Student: The target is an MD-2-related lipid-recognition domain-containing protein from Gastropoda: MATVFVFLLTIVSGVFSEHTKLEWTDCGTDPAYFTINKVDVSPMPIEVPGDIALTVGAVSNKTVTQGDIKISVKRHTFIGDITIPCLFHVGSCEYKDTCTLLDRMEKENWAGIMGGIGTQVRGLLSSIGITSFCNIQARSLDVQSYKLKLPPIPSILSFFAEGDYSAHVTATEAASGHQVACLDLKLSIKKHKDKTCTGWFCGRRRDLH

The starting minibinder has 70 residues: GLGENLIQEARDSFKEAVIVAVEEGDDKLAEQVIDAFEAFLEANGVNDDEYMRKFRIEMAEKAQEIREAQ

Predicted starting complex, target first:
């Protein structure tokens, strides 16, 4: 479960045609611990900065202990796919130890944005009664239109702001190596004009693009 | 591998990020951004030491220009 929430707040995906609805597939194989039965993010395209409404429905058939999350992200363009590496703990990263993940995000505030995202994910999990990421008991999970605030894209990640993206997200139970969850996503992101793009370089090189 | 247009788009974006870091006085972050561009190229099958050497020189020159203007 934490895998899906962390992924949706840190991940992007897309296709050459701008998406008007999130595309998703449960790529879990038997016997994955979680079966995902709905995922939605609105609006689509996602506007950044801006609010999104997150919907997730899933059923866990096993107690999940410490997990590891791996995310693989690609940006799709009309001339090819771009692999997005792990940069400043954002992108195609591996996040070891889900038990401490949100604490590390909040404390270290990766790329200047992940602290606030971590706090919001904690709030989301609390809203469905999950206050510890260790020993998460088997249960059904239903999050409906939970509002999340997405911050401006930091300039150090500006290349990865707008576009059509796909992501492959997996969670694995660390002790056993068993698959906890697998999710394939496709989505689009566009920039919302804000005052961080009203100064000296707003439109400078971006005009030439 | 990447096409030339995508390499140039990425180069322009990473250059802008270096400039912002230098303007804020964060030279460590600027170096990290330069290293990130190299990692990006390598992840996409571009391993061109001469290209990266020229990019690092350009960024060093731009950083000096910015510091002298402040």
């Amino acid at each position: 479960m934490a895998t899906v929430f962390v992924f949706l707040l840190t991940i992007v995906s897309g296709v050459f045609s701008e998406h008007t609805k999130l595309e998703w597939t449960d790529c879990g194989t038997d016997p994955a611990y979680f079966t995902i039965n709905k995922v939605d993010v609105s609006p689509m395209p996602i506007e950044v900065p801006g609010d999104i409404a997150l919907t997730v429905g899933a059923v866990s058939n096993k107690t999940v202990t410490q997990g590891d999350i791996k995310i693989s992200v690609k940006r799709h363009t009309f001339i090819g796919d771009i692999t997005i590496p792990c940069l400043f703990h954002v992108g195609s990263c591996e996040y070891k130890d889900t038990c401490t993940l949100l604490d590390r995000m909040e404390k270290e505030n990766w790329a200047g944005i992940m602290g606030g995202i971590g706090t919001q994910v904690r709030g989301l999990l609390s809203s469905i009664g999950i206050t510890s990421f260790c020993n998460i008991q088997a249960r059904s999970l239903d999050v409906q239109s939970y509002k999340l605030k997405l911050p401006p894209i930091p300039s150090i990640l500006s290349f990865f702001a707008e576009g059509d993206y796909s992501a492959h997200v997996t969670a694995t139970e660390a002790a056993s190596g068993h698959q906890v969850a697998c999710l394939d996503l496709k989505l689009s992101i566009k920039k919302h004009k804000d005052k961080t793009c009203t100064g000296w370089f707003c439109g400078r090189r971006r005009d030439l693009h | 591998g990447l096409g030339e247009n995508l390499i140039q788009e990425a180069r322009d974006s990473f250059k802008e990020a270096v400039i912002v870091a230098v303007e804020e006085g964060d030279d460590k972050l600027a170096e990290q951004v330069i290293d990130a561009f190299e990692a990006f190229l390598e992840a996409n099958g571009v391993n061109d030491d001469e290209y990266m050497r020229k990019f690092r020189i350009e960024m060093a020159e731009k950083a000096q220009e910015i510091r002298e203007a402040q």

Where do they meet?

Tutor: Two binder helices cover the target's strand residues Arg75, Ile82 and Thr83 and largely hydrophobic loops containing Pro85, Leu87, Phe88, Ile156 and Phe159. All structures and outcomes here are computed, not measured. Each round is compared with the template, the best design so far.

Student: Binder Asn44, on helix 2, touches target Thr83 and hydrogen-bonds to its backbone. Does Asn44 to Asp disrupt association?

Tutor: Yes, predicted association is severely disrupted, and no reliable pose emerges. Aspartate lacks the amide that probably donates that bond.

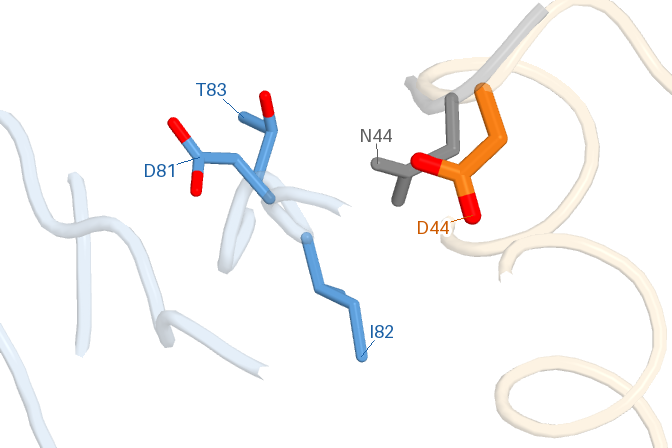
Asn44 to Asp, overlaid on the earlier pose, with the old side chain gray, the new orange, and target Asp81, Ile82 and Thr83 blue. These views use one predicted model apiece and draw its polar contacts as dashes; the description keeps to bonds found in a majority of the models.

Student: On helix 1, Leu6 touches target Ile79 and Ile82, while Ile19 has no steady partner. Is binding less or more avid with Leu6 to Glu plus Ile19 to Ala?

Tutor: About equally avid in the model, so the template stays. Glu6 keeps only Ile79, and binder Glu9 loses its salt bridge to target Arg75. Neither loss seems costly.

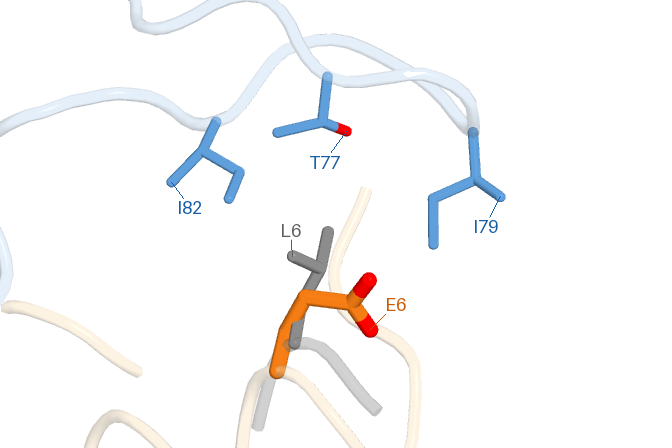
Leu6 to Glu beside target Thr77, Ile79 and Ile82.

Student: Binder Asp12, on helix 1, makes no lasting target contact. How does Asp12 to Leu fare?

Tutor: About equally, by prediction, and it is not kept. Leucine finds no partner either, and the same salt bridge disappears without apparent cost.

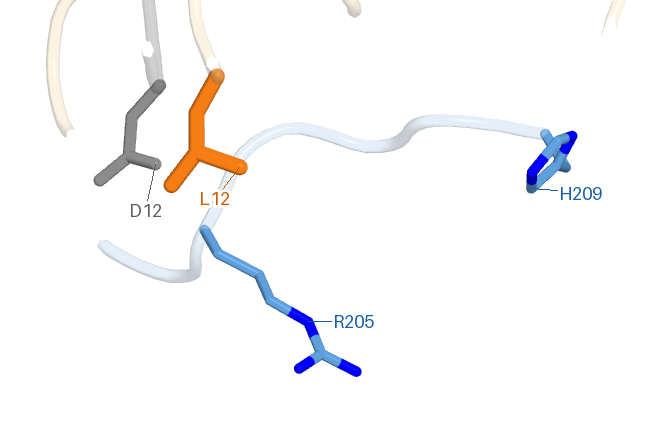
Asp12 to Leu with target Arg205 and His209.

Student: Val20, on helix 1, rests against target Ser155. Could Val20 to Glu give a tighter hold?

Tutor: Yes, a much tighter predicted hold, making this the template. Glu20 hydrogen-bonds to Ser155, and binder Ser13 gains hydrogen bonds to target Ser158 and the Phe159 backbone, although Glu9 loses its bridge. A carboxylate probably suits this polar spot better than valine.

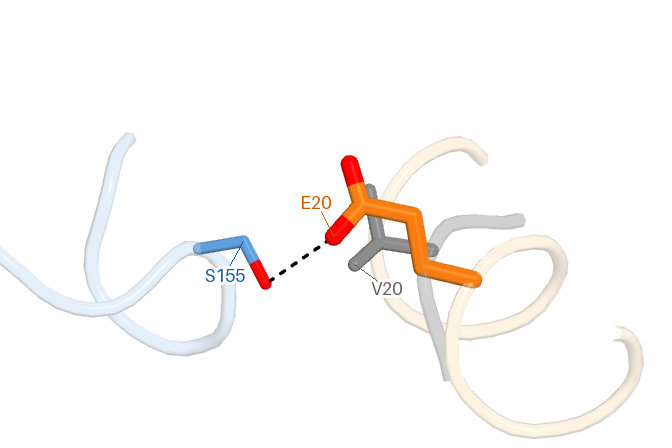
Val20 to Glu beside target Ser155.

Student: Ala39, on helix 2, only grazes target Pro85 and Leu87. Does Ala39 to Ile make a stronger binder?

Tutor: Yes, stronger by prediction, and it becomes the template. Isoleucine nestles against both residues, probably filling hydrophobic space that alanine leaves open.

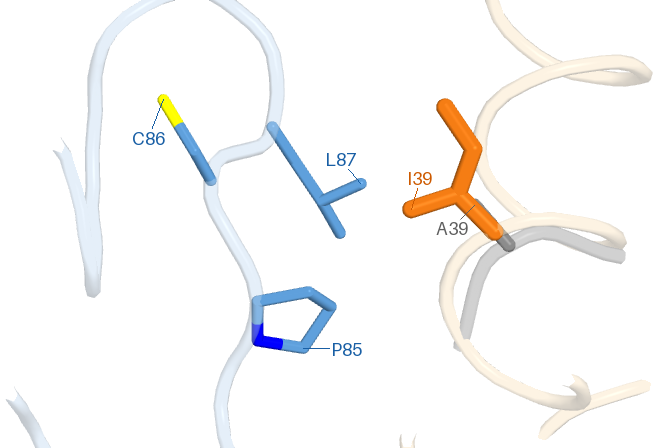
Ala39 to Ile beside target Pro85, Cys86 and Leu87.

Student: Ala17, on helix 1, touches target Ile156. Which way does binding move with Ala17 to Glu?

Tutor: Downward, in the model. Glu17 hydrogen-bonds to target Ser158, but binder Glu20 loses its bond to Ser155. The larger, charged side chain may crowd or repel Glu20, a helical turn away.

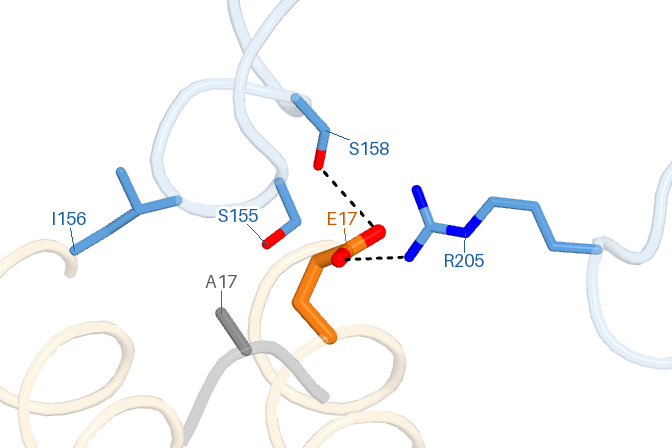
Ala17 to Glu with target Ser155, Ile156 and Ser158.

Student: Binder Glu4 has no steady partner, while Ile39 lies against target Pro85 and Leu87. Does Glu4 to Asp plus Ile39 to Glu disrupt association?

Tutor: Yes, predicted association is disrupted. Asp4 stays unengaged, and Glu39 merely brushes target Pro85, Cys86 and Leu87. Charge on a hydrophobic patch is the likelier cause, though the substitutions come together.

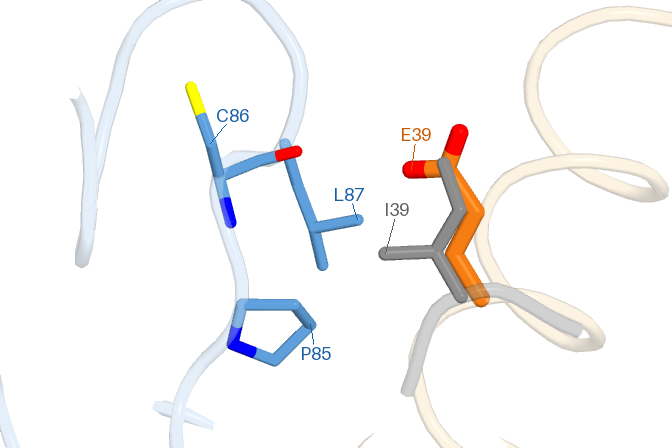
Ile39 to Glu beside target Pro85, Cys86 and Leu87.

Student: Binder Glu20 hydrogen-bonds to target Ser155. Does the Glu20 to Asp variant bind less or more avidly?

Tutor: About equally avidly, by prediction, so Glu20 stays. Asp20 instead forms a salt bridge with target Arg206, suggesting that either acid can find a partner here.

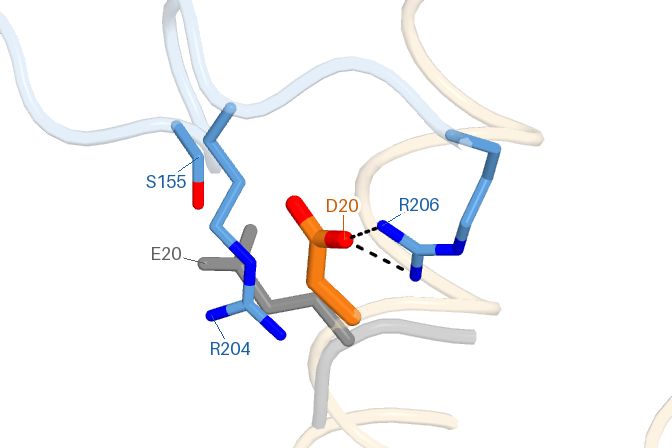
Glu20 to Asp with target Ser155, Arg204 and Arg206.

Student: Binder Ser13 touches target Phe159 and hydrogen-bonds to its backbone and to Ser158; Ile39 contacts target Pro85 and Leu87. How does Ser13 to Ala plus Ile39 to Gln fare?

Tutor: It is predicted to fare worse. Ala13 still touches Phe159 but loses the hydrogen bonds, and Gln39 retains only Leu87. Either loss could be responsible.

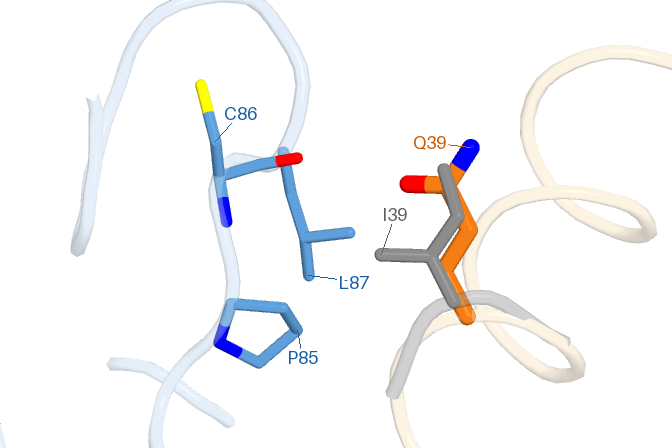
Ile39 to Gln beside target Pro85, Cys86 and Leu87.

Student: Glu4, early in helix 1, has no regular target contact. Could Glu4 to Leu tighten the hold?

Tutor: No, the modelled hold stays similar, and the template stands. Leu4 also goes unpartnered, apparently lying outside the interface.

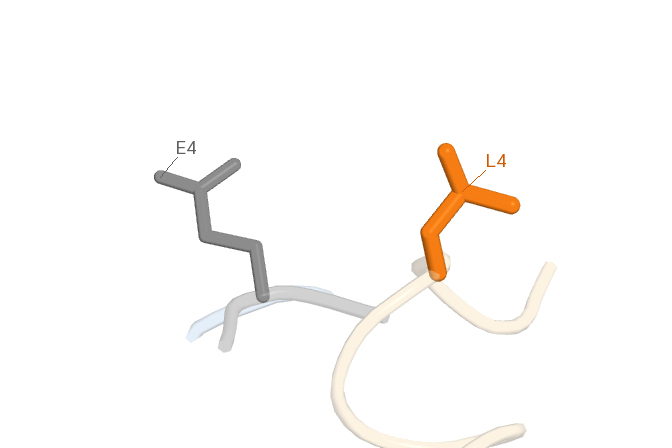
Glu4 to Leu, with the old binder overlaid on the new pose and no target residue close enough to draw.

Student: Binder Glu20 has its hydrogen bond to target Ser155. Does Glu20 to Leu make a stronger binder?

Tutor: No, a far weaker one by prediction. Leucine scarcely reaches Ser155 and cannot form that bond. With both acids outperforming valine and leucine, this spot appears to favor a carboxylate.

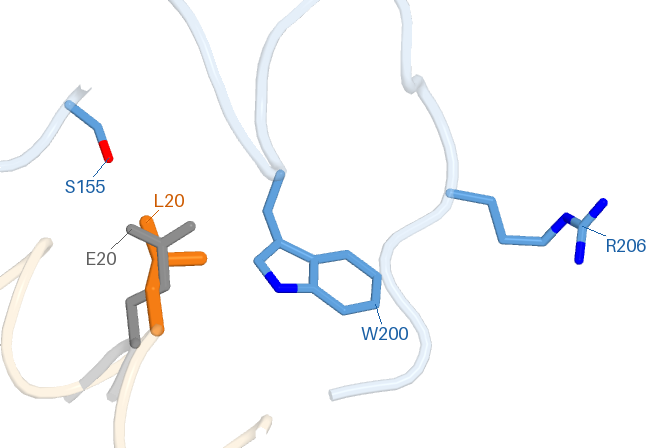
Glu20 to Leu with target Ser155, Trp200 and Arg206.

Student: Ala10, on helix 1, touches target Phe159; Phe40, on helix 2, touches target Ile82, Pro85, Phe159 and Phe160. Which way does binding move with Ala10 to Tyr plus Phe40 to Leu?

Tutor: Upward, in the model, and both enter the template. Tyr10 hydrogen-bonds to target Arg75 and lies against Ile82 and Phe159, while Leu40 keeps only Pro85. Binder Glu9 regains its bridge to Arg75. The smaller leucine may make room for tyrosine, but the credit belongs to the pair.

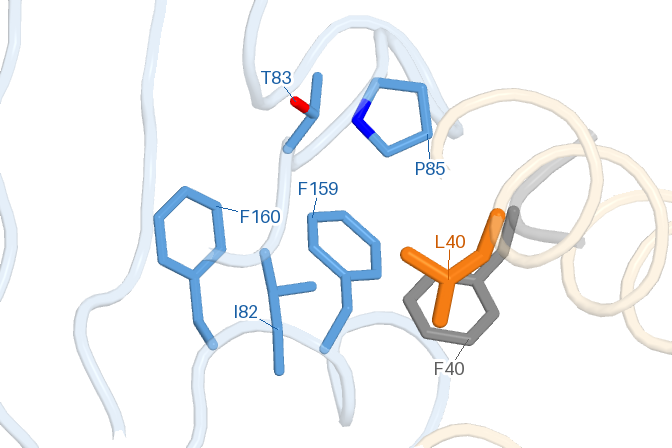
Phe40 to Leu with target Ile82, Pro85, Phe159 and Phe160.

Student: Given those contacts of binder Tyr10 with target Arg75, Ile82 and Phe159, does Tyr10 to Phe disrupt association?

Tutor: Yes, predicted association falls sharply. The ring still meets Ile82 and Phe159, but the Arg75 hydrogen bond goes with the hydroxyl, suggesting that this bond matters greatly.

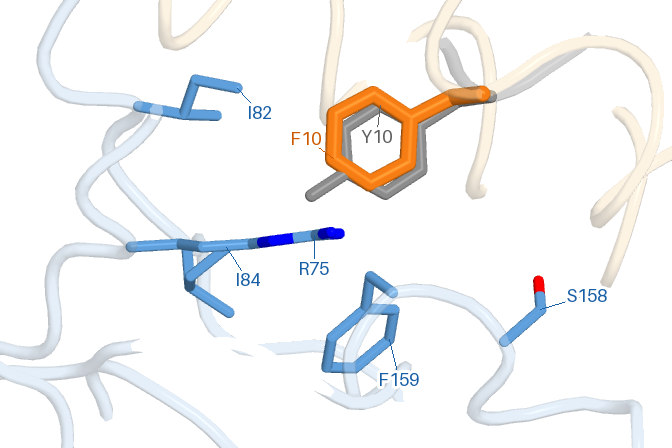
Tyr10 to Phe beside target Arg75, Ile82 and Phe159.

Student: Ala36, on helix 2, sits against target Leu87 and Phe88. Is binding less or more avid with Ala36 to Phe?

Tutor: Far less avid, by prediction. Phe36 keeps both and adds target Ile156, but the binder shifts and its Glu20 loses the Ser155 bond. The ring is probably too bulky for this close fit.

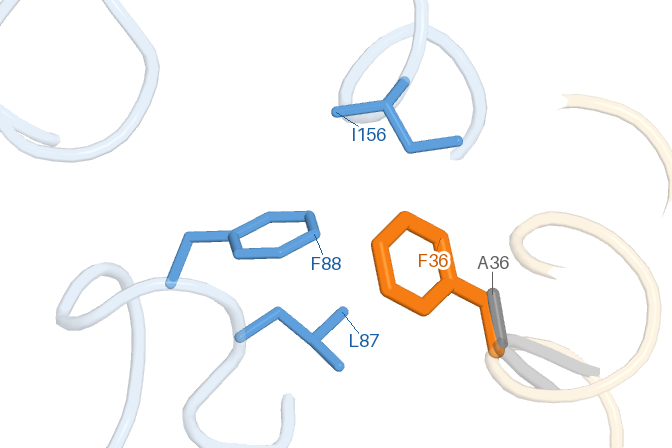
Ala36 to Phe, with the old binder overlaid on the new pose, beside target Leu87, Phe88 and Ile156.

Student: Phe14, on helix 1, leans on target Phe159. How does Phe14 to Gln fare?

Tutor: Worse, in the model. Gln14 hydrogen-bonds to target Ser158, but the binder moves, rearranging contacts and breaking its Glu20 bond to Ser155. Aromatic packing may help hold it in place.

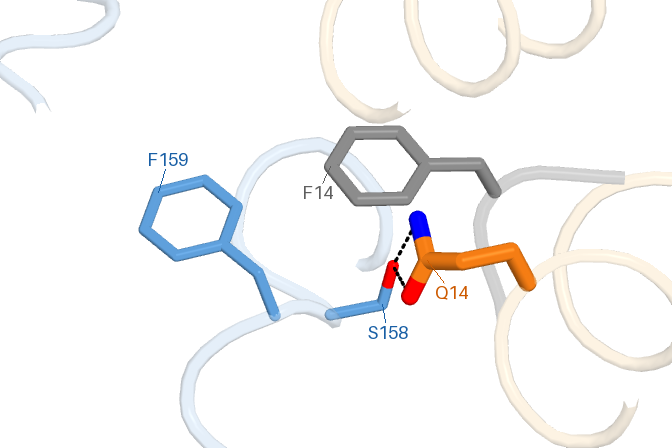
Phe14 to Gln beside target Ser158 and Phe159.

Student: Binder Ile39 fits against target Pro85 and Leu87. Could Ile39 to Trp give a tighter hold?

Tutor: No, a much looser predicted hold. Trp39 only skims that patch, the pose changes, and binder Ala36 loses target Phe88. The patch seems to want a medium-sized hydrophobic side chain.

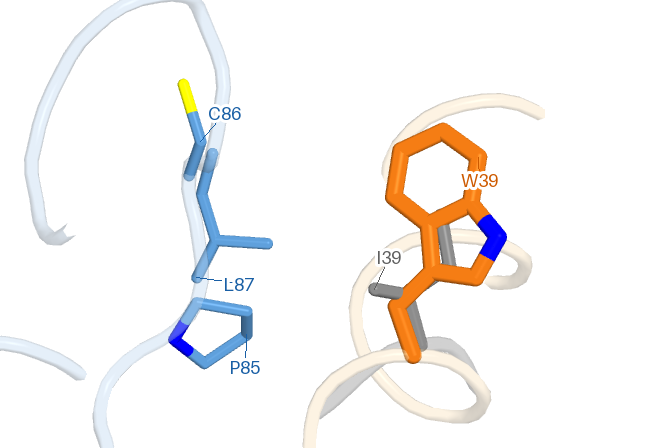
Ile39 to Trp beside target Pro85, Cys86 and Leu87.

Student: Binder Ser13 now just grazes target Ser158, and Ala43, on helix 2, touches target Pro85. Does Ser13 to Glu plus Ala43 to Leu make a stronger binder?

Tutor: No, it is expected to bind about as well, so neither is kept. Glu13 contacts Ser158 and forms a salt bridge with target Lys191, while Leu43 adds target Thr83. Losses elsewhere, including binder Glu20's bond to Ser155, may cancel the gains.

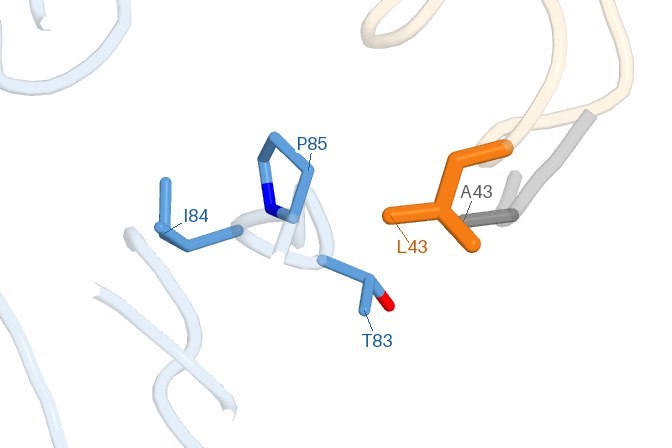
Ala43 to Leu beside target Thr83, Ile84 and Pro85.

Student: Binder Glu9 bridges to target Arg75, and Ala17 now touches target Ser155. Which way does binding move with Glu9 to Arg plus Ala17 to Ile?

Tutor: Steeply downward, by prediction. Arg9 loses the bridge and only brushes target Ile79 and Ile82. Ile17 meets target Phe159, and binder Glu20 loses its Ser155 bond. Repulsion from Arg75, crowding at position 17, or both could explain it.

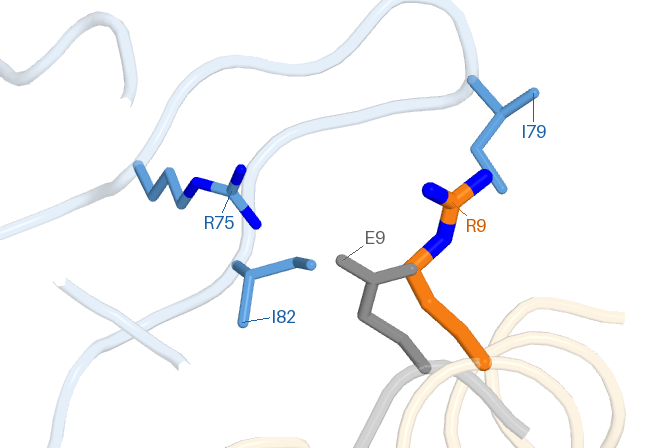
Glu9 to Arg beside target Arg75, Ile79 and Ile82.

Student: Which design comes out best overall?

Tutor: The one carrying Ala10 to Tyr, Val20 to Glu, Ala39 to Ile and Phe40 to Leu. Its interface is modelled with confidence, and its predicted binding is far better than the start's: GLGENLIQEYRDSFKEAVIEAVEEGDDKLAEQVIDAFEILLEANGVNDDEYMRKFRIEMAEKAQEIREAQ

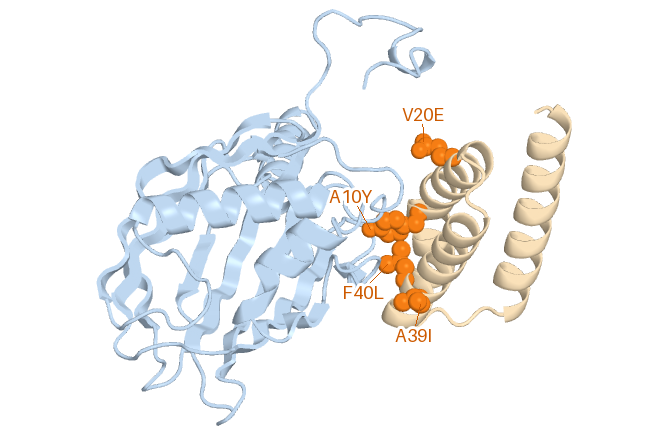
The final complex, with the target pale blue, the binder pale orange, and side chains that differ from the start as orange spheres.

Student: What does this target want from a binder?

Tutor: The predictions favor snug hydrophobic packing with well-placed polar contacts. On helix 1, that means tyrosine at 10 reaching target Arg75, phenylalanine at 14 against target Phe159, and an acid at 20 for target Ser155 or Arg206. On helix 2, they favor small alanine at 36, isoleucine at 39 against target Pro85 and Leu87, and asparagine at 44 for the target's Thr83 backbone. Leucine at 40 is supported only alongside Tyr10.

They disfavor large rings at 36 or 39, hydrophobic residues at 20, acids at 17 or 44, and removing Tyr10's hydroxyl. Paired substitutions also cast doubt on polar residues at 39 and on Arg9 with Ile17. A new contact seems to help little when it displaces those already in place.